Substitutions in a nanobody against a HicB family antitoxin

The target is a type II toxin-antitoxin system HicB family antitoxin from Enterobacterales, possibly a single domain of it: MRIKMKVQNIMVVAGLPAVISYEPEIGMFRGKFLGLSGYCDFISDSIQGLQDEGEISLHEYLEDCSASGIEPYAGQEKLLQIT

The starting nanobody, numbered sequentially along its chain: EVQLVESGGGLVQAGDSLRLSCTASGRTFGLRQMAWFRQAPGKEREFVSVIYIRVGLTDYADSVRGRFSISADSAKNTVYLQMNSLKPEDTAVYYCAVAPSYRVPTTYEEDEFAHWGQGTQVTVSS

A model of the two together, with the target as the first chain:
């Protein structure tokens, strides 16, 4: 069994919380929005660039949900906090 | 919906170069991550290269790193794979694939990609 130790960094992008991680195999920062019903993530080579990429990613996700008739948000009480 | 068409495959000799093209049509707004995969006879389809178009970053399978180069021409909705120093083990059907615009491939597994081309055959003789 592999033991996982997580430290989550939360950044607000386009008014929504996203968890930020570094992906060493591709040398990039990755953001993943919290509180959505589906996958919506984004990538940049800098923390500043994550703001721009996250705004674009969220816009495309919301447009796809709207076109598909899918509820884009999960319940707010489902946010996870790991210390 | 997006359609992907690969071209540029063929029969070449070891040491030769080829350039593959993948042209996207249909709904091409927001295309951000496009990749090449390949499948040799009797083997599973494997990752070759990916381009993250908006951030200008590329990644490669270890077996092709330094020999293959991926690039994009956004004005033409086209992604290229320049294949240099070809080896017989590069013989495969090469597939173009695109991820959803809001999904970042990190494992390069096939399920991270939403649309696939029909493939183009590359054959490298010794």
């Amino acid at each position: 069994m592999r033991i996982k130790m997580k430290v989550q960094n939360i950044m607000v992008v386009a008014g929504l919380p996203a968890v930020i991680s570094y992906e060493p195999e591709i040398g990039m920062f990755r953001g993943k929005f919290l509180g959505l019903s589906g996958y919506c993530d984004f990538i940049s080579d800098s923390i500043q660039g994550l703001q721009d990429e996250g705004e674009i990613s969220l816009h495309e996700y919301l447009e796809d949900c709207s076109a598909s008739g899918i509820e884009p948000y999960a319940g707010q009480e489902k946010l996870l906090q790991i210390t | 919906e997006v359609q992907l068409v690969e071209s540029g495959g063929g029969l070449v000799q070891a040491g030769d170069s080829l350039r593959l093209s993948c042209t996207a049509s249909g709904r091409t707004f927001g295309l951000r991550q496009m990749a090449w995969f390949r499948q040799a006879p009797g083997k599973e389809r494997e990752f070759v290269s990916v381009i993250y178009i908006r951030v200008g970053l590329t990644d490669y399978a270890d077996s092709v790193r330094g020999r293959f180069s991926i690039s994009a021409d956004s004005a033409k909705n086209t992604v290229y794979l320049q294949m240099n120093s070809l080896k017989p083990e590069d013989t495969a059907v090469y597939y173009c694939a695109v991820a959803p615009s809001y999904r970042v491939p990190t494992t390069y597994e096939e399920d991270e990609f939403a649309h696939w081309g029909q493939g183009t055959q590359v054959t490298v003789s010794s």

All structures and changes in binding described here are computed predictions, not measurements.

1. Q: Is complex formation predicted to be favoured or disfavoured by V55→A in the binder? A: Neither; it is about the same. In CDR2, V55 rests against the target's M28 and I43, which the smaller alanine only grazes. That hydrophobic contact seems to contribute little. The starting design remains the reference, the best design so far, on which each step builds.

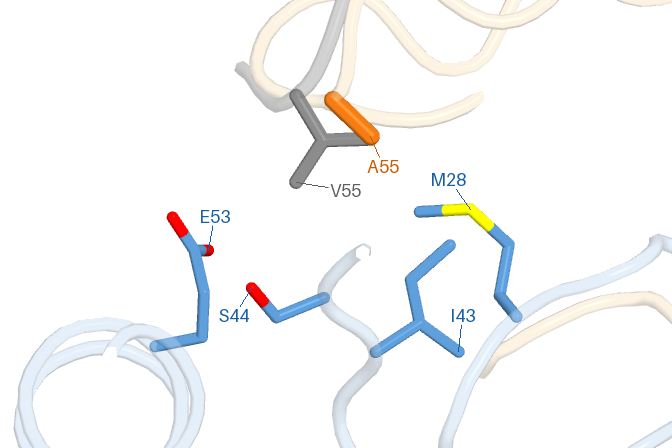
V55→A beside the target's M28 and I43, with the old side chain in gray, the new one in orange and target residues in blue. Each close-up shows one of several predicted models, with close polar atoms joined by dashes; the text goes by what most predictions agree on, which may be fewer bonds.

2. Q: Does R32→E + Y102→A make the binder stick better in the model? A: No, predicted binding is worse. R32 in CDR1 forms a salt bridge with the target's E53, while Y102 in CDR3 lies against its S57, E60, Y61 and D64. The variant has no reliable placement. Putting an acid beside an acidic helix and removing a large ring could each be responsible.

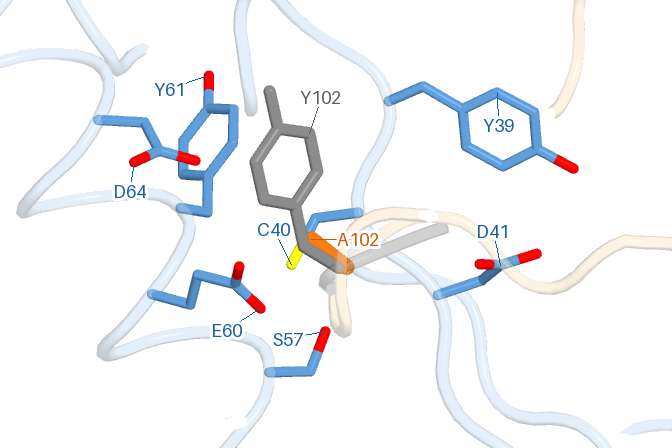
Y102→A with the target's D41, S57, E60, Y61 and D64.

3. Q: True or false: S101→E + V104→D would boost predicted affinity. A: False; it goes down, and the binder docks differently. In CDR3, residue 101 leaves the target's E60 and forms salt bridges with its R30 and K32, but also lands near the like-charged D41. Residue 104 loses its hold on the target's D41, F42 and I43. The new charge pairs apparently cannot replace the original fit.

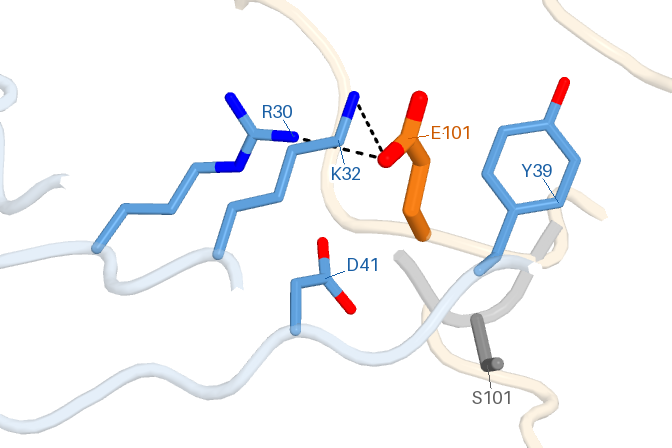
S101→E, with the old binder laid onto the new pose, near the target's R30, K32, Y39 and D41.

4. Q: What verdict does R54→I + V104→D get? A: Unfavourable; predicted binding falls sharply. In the reference, R54 in CDR2 pairs with the target's E53, and V104 sits on its D41, F42 and I43. The variant cannot be placed with confidence. Isoleucine cannot form the salt bridge, and aspartate probably suits neither the greasy patch nor D41, but their effects are not separated.

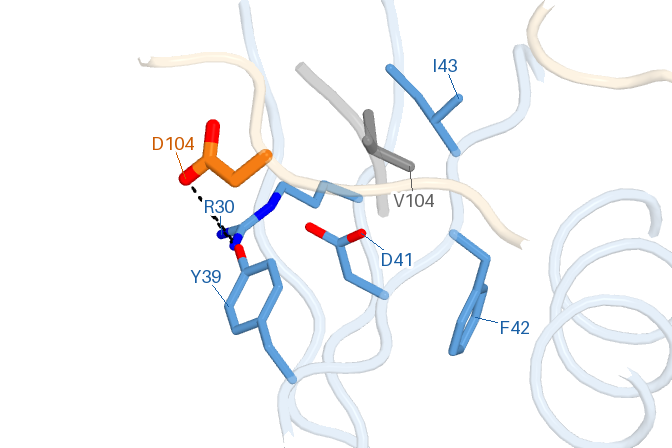
V104→D with the target's D41, F42 and I43.

5. Q: Is the modelled complex favoured or disfavoured by Y102→F + T106→I? A: Favoured. F102 gives up tyrosine's hydrogen bond to the target's D64, but keeps the backbone bond to D41 and the packing on E60, Y61 and D64. Further along CDR3, I106 settles against the target's E23 and R30, where threonine only brushed R30. The binder's R27 gains a salt bridge to D64, while its R32 loses the one to E53. Added nonpolar packing may explain the gain, though neither substitution can be credited alone. Both enter the reference.

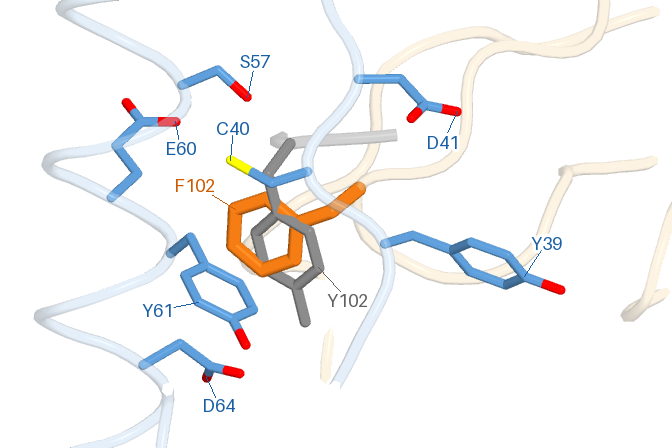
Y102→F with the target's D41, E60, Y61 and D64.

6. Q: Is the binder expected to hold on better with F102→V? A: No, predicted binding is much worse. Valine keeps the backbone bond to the target's D41 and still touches E60 and Y61, but falls short of D64. The binder's R32 also loses a salt bridge to E60, and its I106 leaves E23. A short, branched side chain seems unable to cover the helix as the ring does.

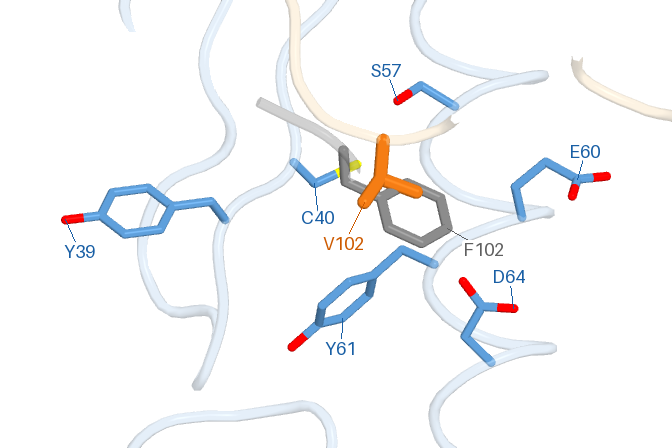
F102→V with the target's E60, Y61 and D64.

7. Q: True or false: F102→W would raise computed affinity. A: False; it drops. Tryptophan keeps phenylalanine's contacts and adds the target's Y39. However, the binder's R32 swaps the target's S57 and E60 for E53, and its F29 comes off D64. The larger ring may disturb its neighbours, so touching more of the target is no guarantee of a gain.

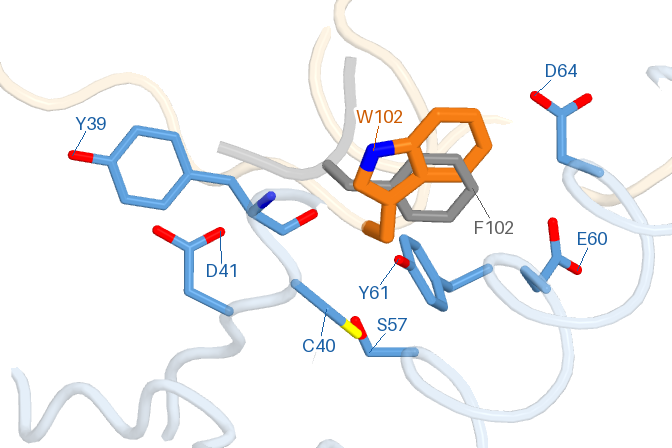
F102→W with the target's Y39, E60, Y61 and D64.

8. Q: What is the verdict on V104→I? A: Favourable; predicted binding goes up. The reference's valine touches the target's D41 and I43, and isoleucine reaches F42 as well. It keeps the backbone hydrogen bond to D41, though the one to R30 is absent in this model. The extra carbon probably fills the hydrophobic patch on this strand more fully. I104 joins the reference.

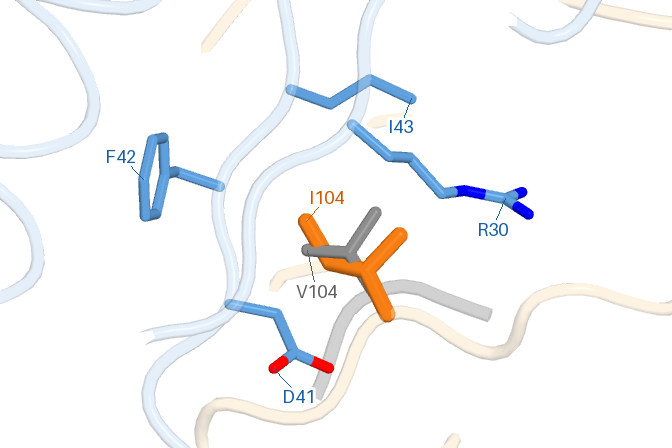
V104→I with the target's R30, D41, F42 and I43.

9. Q: Does the prediction favour or disfavour complex formation with I104→R? A: It strongly disfavours it. Arginine keeps the backbone bond to the target's D41 and contact with I43, but loses F42 and brings a positive charge close to the target's R30. The binder shifts, and its R27 and R32 lose their salt bridges to D64 and E60. Repulsion and poorer packing are plausible causes.

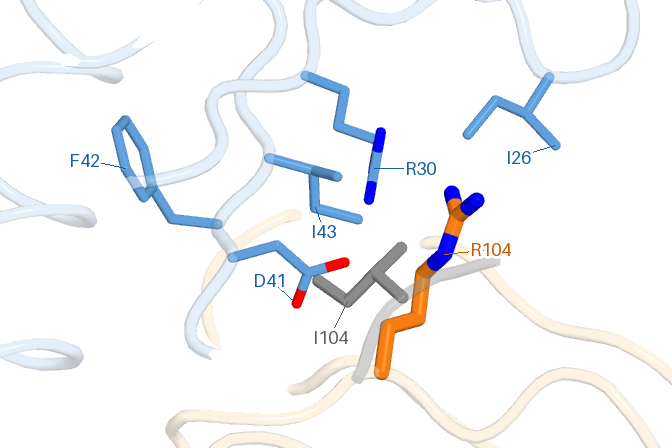
I104→R with the target's R30, D41, F42 and I43.

10. Q: Would F29→V + S101→L help the binder stick? A: Yes, predicted binding improves. In CDR1, V29 keeps phenylalanine's contact with the target's E60 but not D64. In CDR3, L101 only skims the target's Y39, as serine does in the reference. These contacts do not explain the gain. Both substitutions are carried forward.

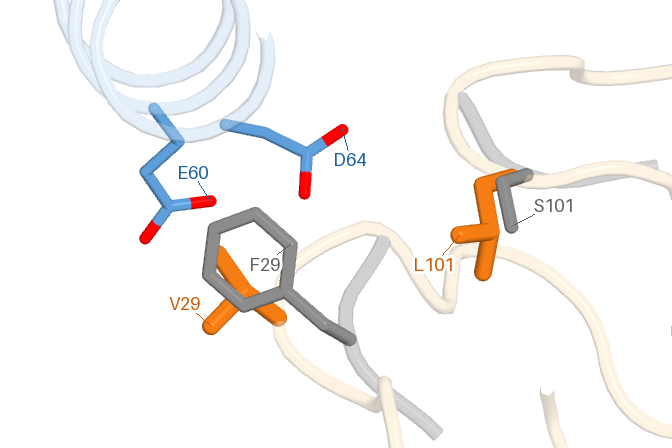
F29→V + S101→L with the target's E60 and D64.

11. Q: True or false: F102→L + I104→L would increase modelled affinity. A: False; it falls steeply. L102 touches the target's S57 and Y61 but loses the ring's contacts with Y39, E60 and D64. L104 still covers D41, F42 and I43, though without the backbone bond to R30 that the current reference shows. The contacts point mainly to the missing ring, but the change at 104 may share the cost.

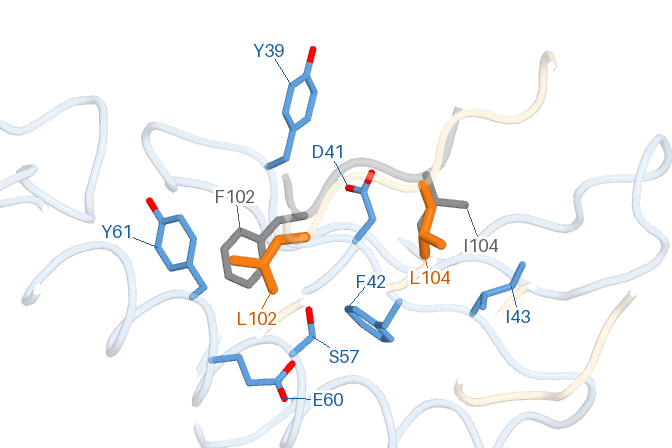
F102→L + I104→L with the target's Y39, F42, I43, S57, E60 and Y61.

12. Q: What verdict does the model give P100→F + F102→H? A: Unfavourable; predicted binding goes down. P100 in CDR3 rests on the target's Y39, whereas F100 finds no lasting partner. H102 keeps the target's E60 and Y61 but loses Y39 and D64. Proline may help shape the loop, and histidine's smaller, more polar ring may cover the site less well.

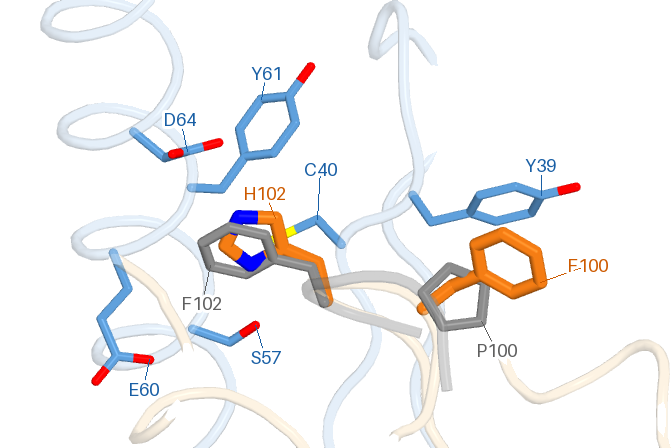
P100→F + F102→H with the target's Y39, E60, Y61 and D64.

13. Q: Is the complex predicted to be favoured or disfavoured by L31→I + R103→K? A: Favoured. Residue 31 in CDR1 makes no consistent target contact before or after. In CDR3, K103 stays on the target's Y39, shedding both arginine's salt bridge to D41 and its closeness to the positive R30. Relief of that repulsion could outweigh the lost bridge, although an indirect effect of I31 is also possible. Both go into the reference.

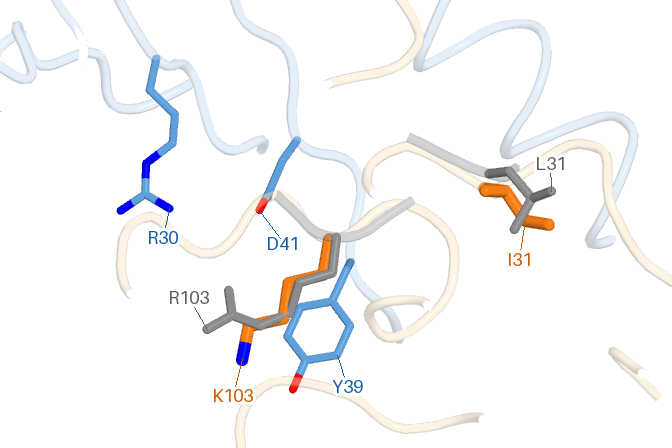
L31→I + R103→K with the target's R30, Y39 and D41.

14. Q: Does F102→R + K103→L give a better predicted grip on the target? A: No, it gives a worse one. R102 forms salt bridges with the target's E60 and D64 and touches C40 and Y61, but loses Y39. L103 lies on Y39 as lysine does. Pairing with the helix's acids looks attractive, yet it seems not to offset losing the ring, the lysine or both.

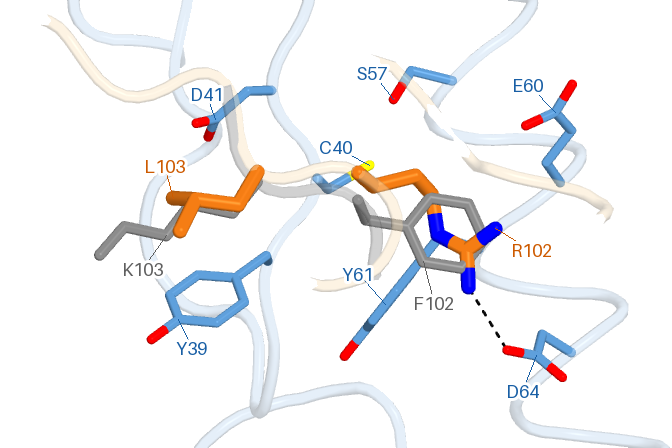
F102→R + K103→L with the target's Y39, C40, E60, Y61 and D64.

15. Q: True or false: R54→F + Y108→F would strengthen predicted binding. A: False; it weakens. R54 forms a salt bridge with the target's E53 and leans on I56, while F54 holds neither. Residue 108 in CDR3 hardly reaches the target's I26 with either ring. The lost charge pair is the likelier cause, though it is not tested alone.

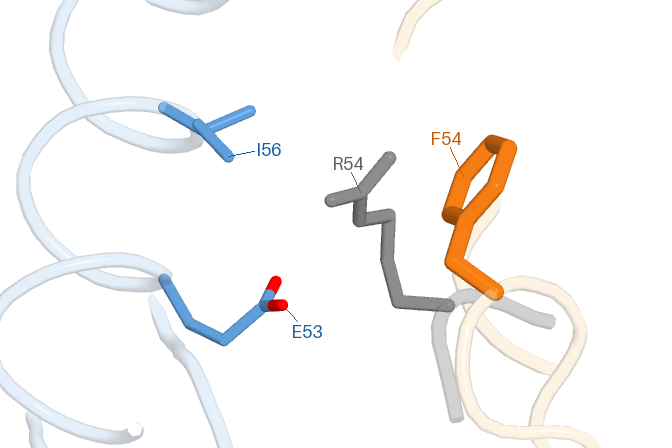
R54→F with the target's E53 and I56.

16. Q: How would you judge F102→I? A: Unfavourable; computed binding drops a long way. Isoleucine keeps the backbone bond to the target's D41 and touches C40, S57, E60 and Y61, but loses Y39 and D64. As with valine, being hydrophobic is not enough, which suggests that the ring's flat shape and reach matter.

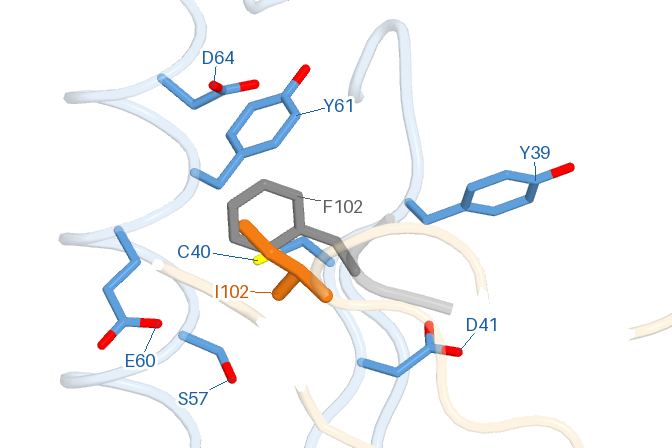
F102→I with the target's Y39, C40, S57, E60, Y61 and D64.

17. Q: Is modelled complex formation favoured or disfavoured by L101→P + K103→H? A: Heavily disfavoured. Little changes at the substituted positions: residue 101 still skims the target's Y39, and residue 103 still rests on it. Elsewhere, the binder's P100 loses Y39, its Y52 loses I26, and its V29 moves from E60 to D64. A second consecutive proline might distort CDR3, but the direct contacts do not account for so large a drop.

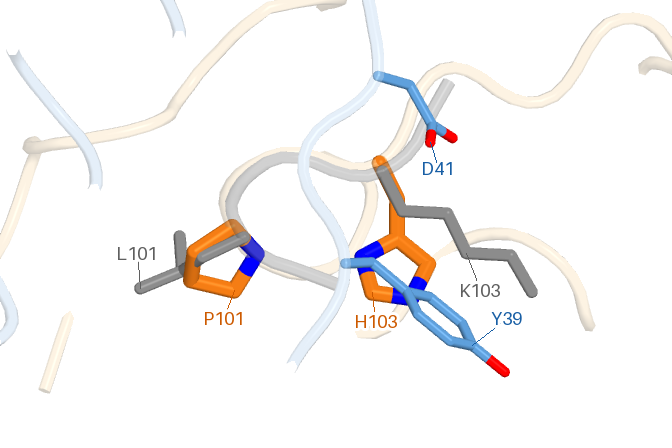
L101→P + K103→H with the target's Y39 and D41.

18. Q: Is K103→R + I104→V expected to make the binder stick better? A: No, predicted binding is worse. Both positions return to their starting residues. R103 lies on the target's Y39 as lysine does, while V104 keeps its backbone bonds to R30 and D41 but loses F42. That fits the isolated benefit of isoleucine in step 8, though arginine may contribute too.

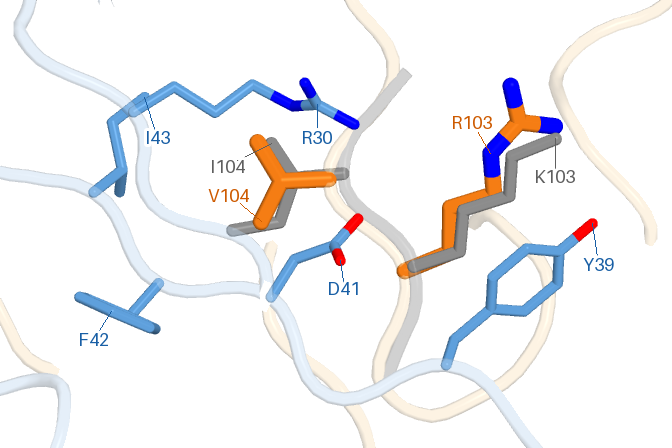
K103→R + I104→V with the target's R30, Y39, D41, F42 and I43.

The best design overall is the reference from step 13, carrying F29→V + L31→I + S101→L + Y102→F + R103→K + V104→I + T106→I. It is predicted to bind far better than the start, with a confidently modelled interface: EVQLVESGGGLVQAGDSLRLSCTASGRTVGIRQMAWFRQAPGKEREFVSVIYIRVGLTDYADSVRGRFSISADSAKNTVYLQMNSLKPEDTAVYYCAVAPLFKIPITYEEDEFAHWGQGTQVTVSS

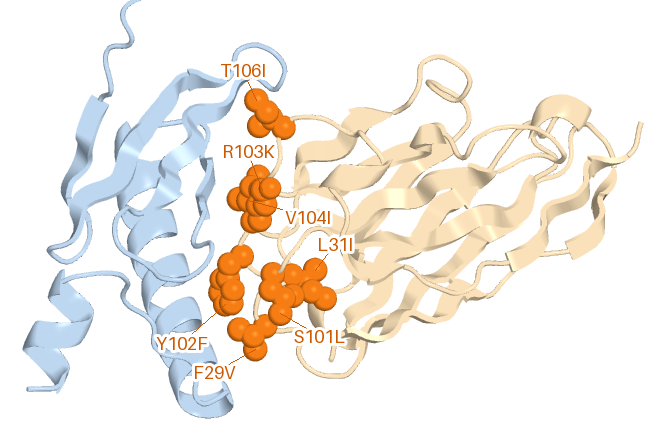
The whole final complex, with the target in pale blue, the binder in pale orange and the side chains that differ from the start as orange spheres.

The predictions favour a binder whose CDR3 lies along the target's strand, with residues 102 and 104 hydrogen bonding to D41 through their backbones. Position 102 does best with phenylalanine, spanning the target's Y39, E60, Y61 and D64. Position 104 does best with isoleucine, covering F42 and I43. Around them, the preferred design has P100 and K103 on the target's Y39, and I106 on its E23 and R30, though those choices are only tested in combination.

At the edge of this core, the predictions favour keeping the binder's positive R27, R32 and R54 opposite the target's D64, E60 and E53. In CDR2, Y52, V55 and L57 cover the target's hydrophobic I26, M28 and I43, and position 55 tolerates alanine.

The predictions argue most clearly against an aliphatic or oversized side chain at 102 and a charged one at 104. With less certainty, they also disfavour replacing R32, R54 or P100, or adding a proline at 101. New salt bridges do not rescue designs that give up the packing at 102 or 104.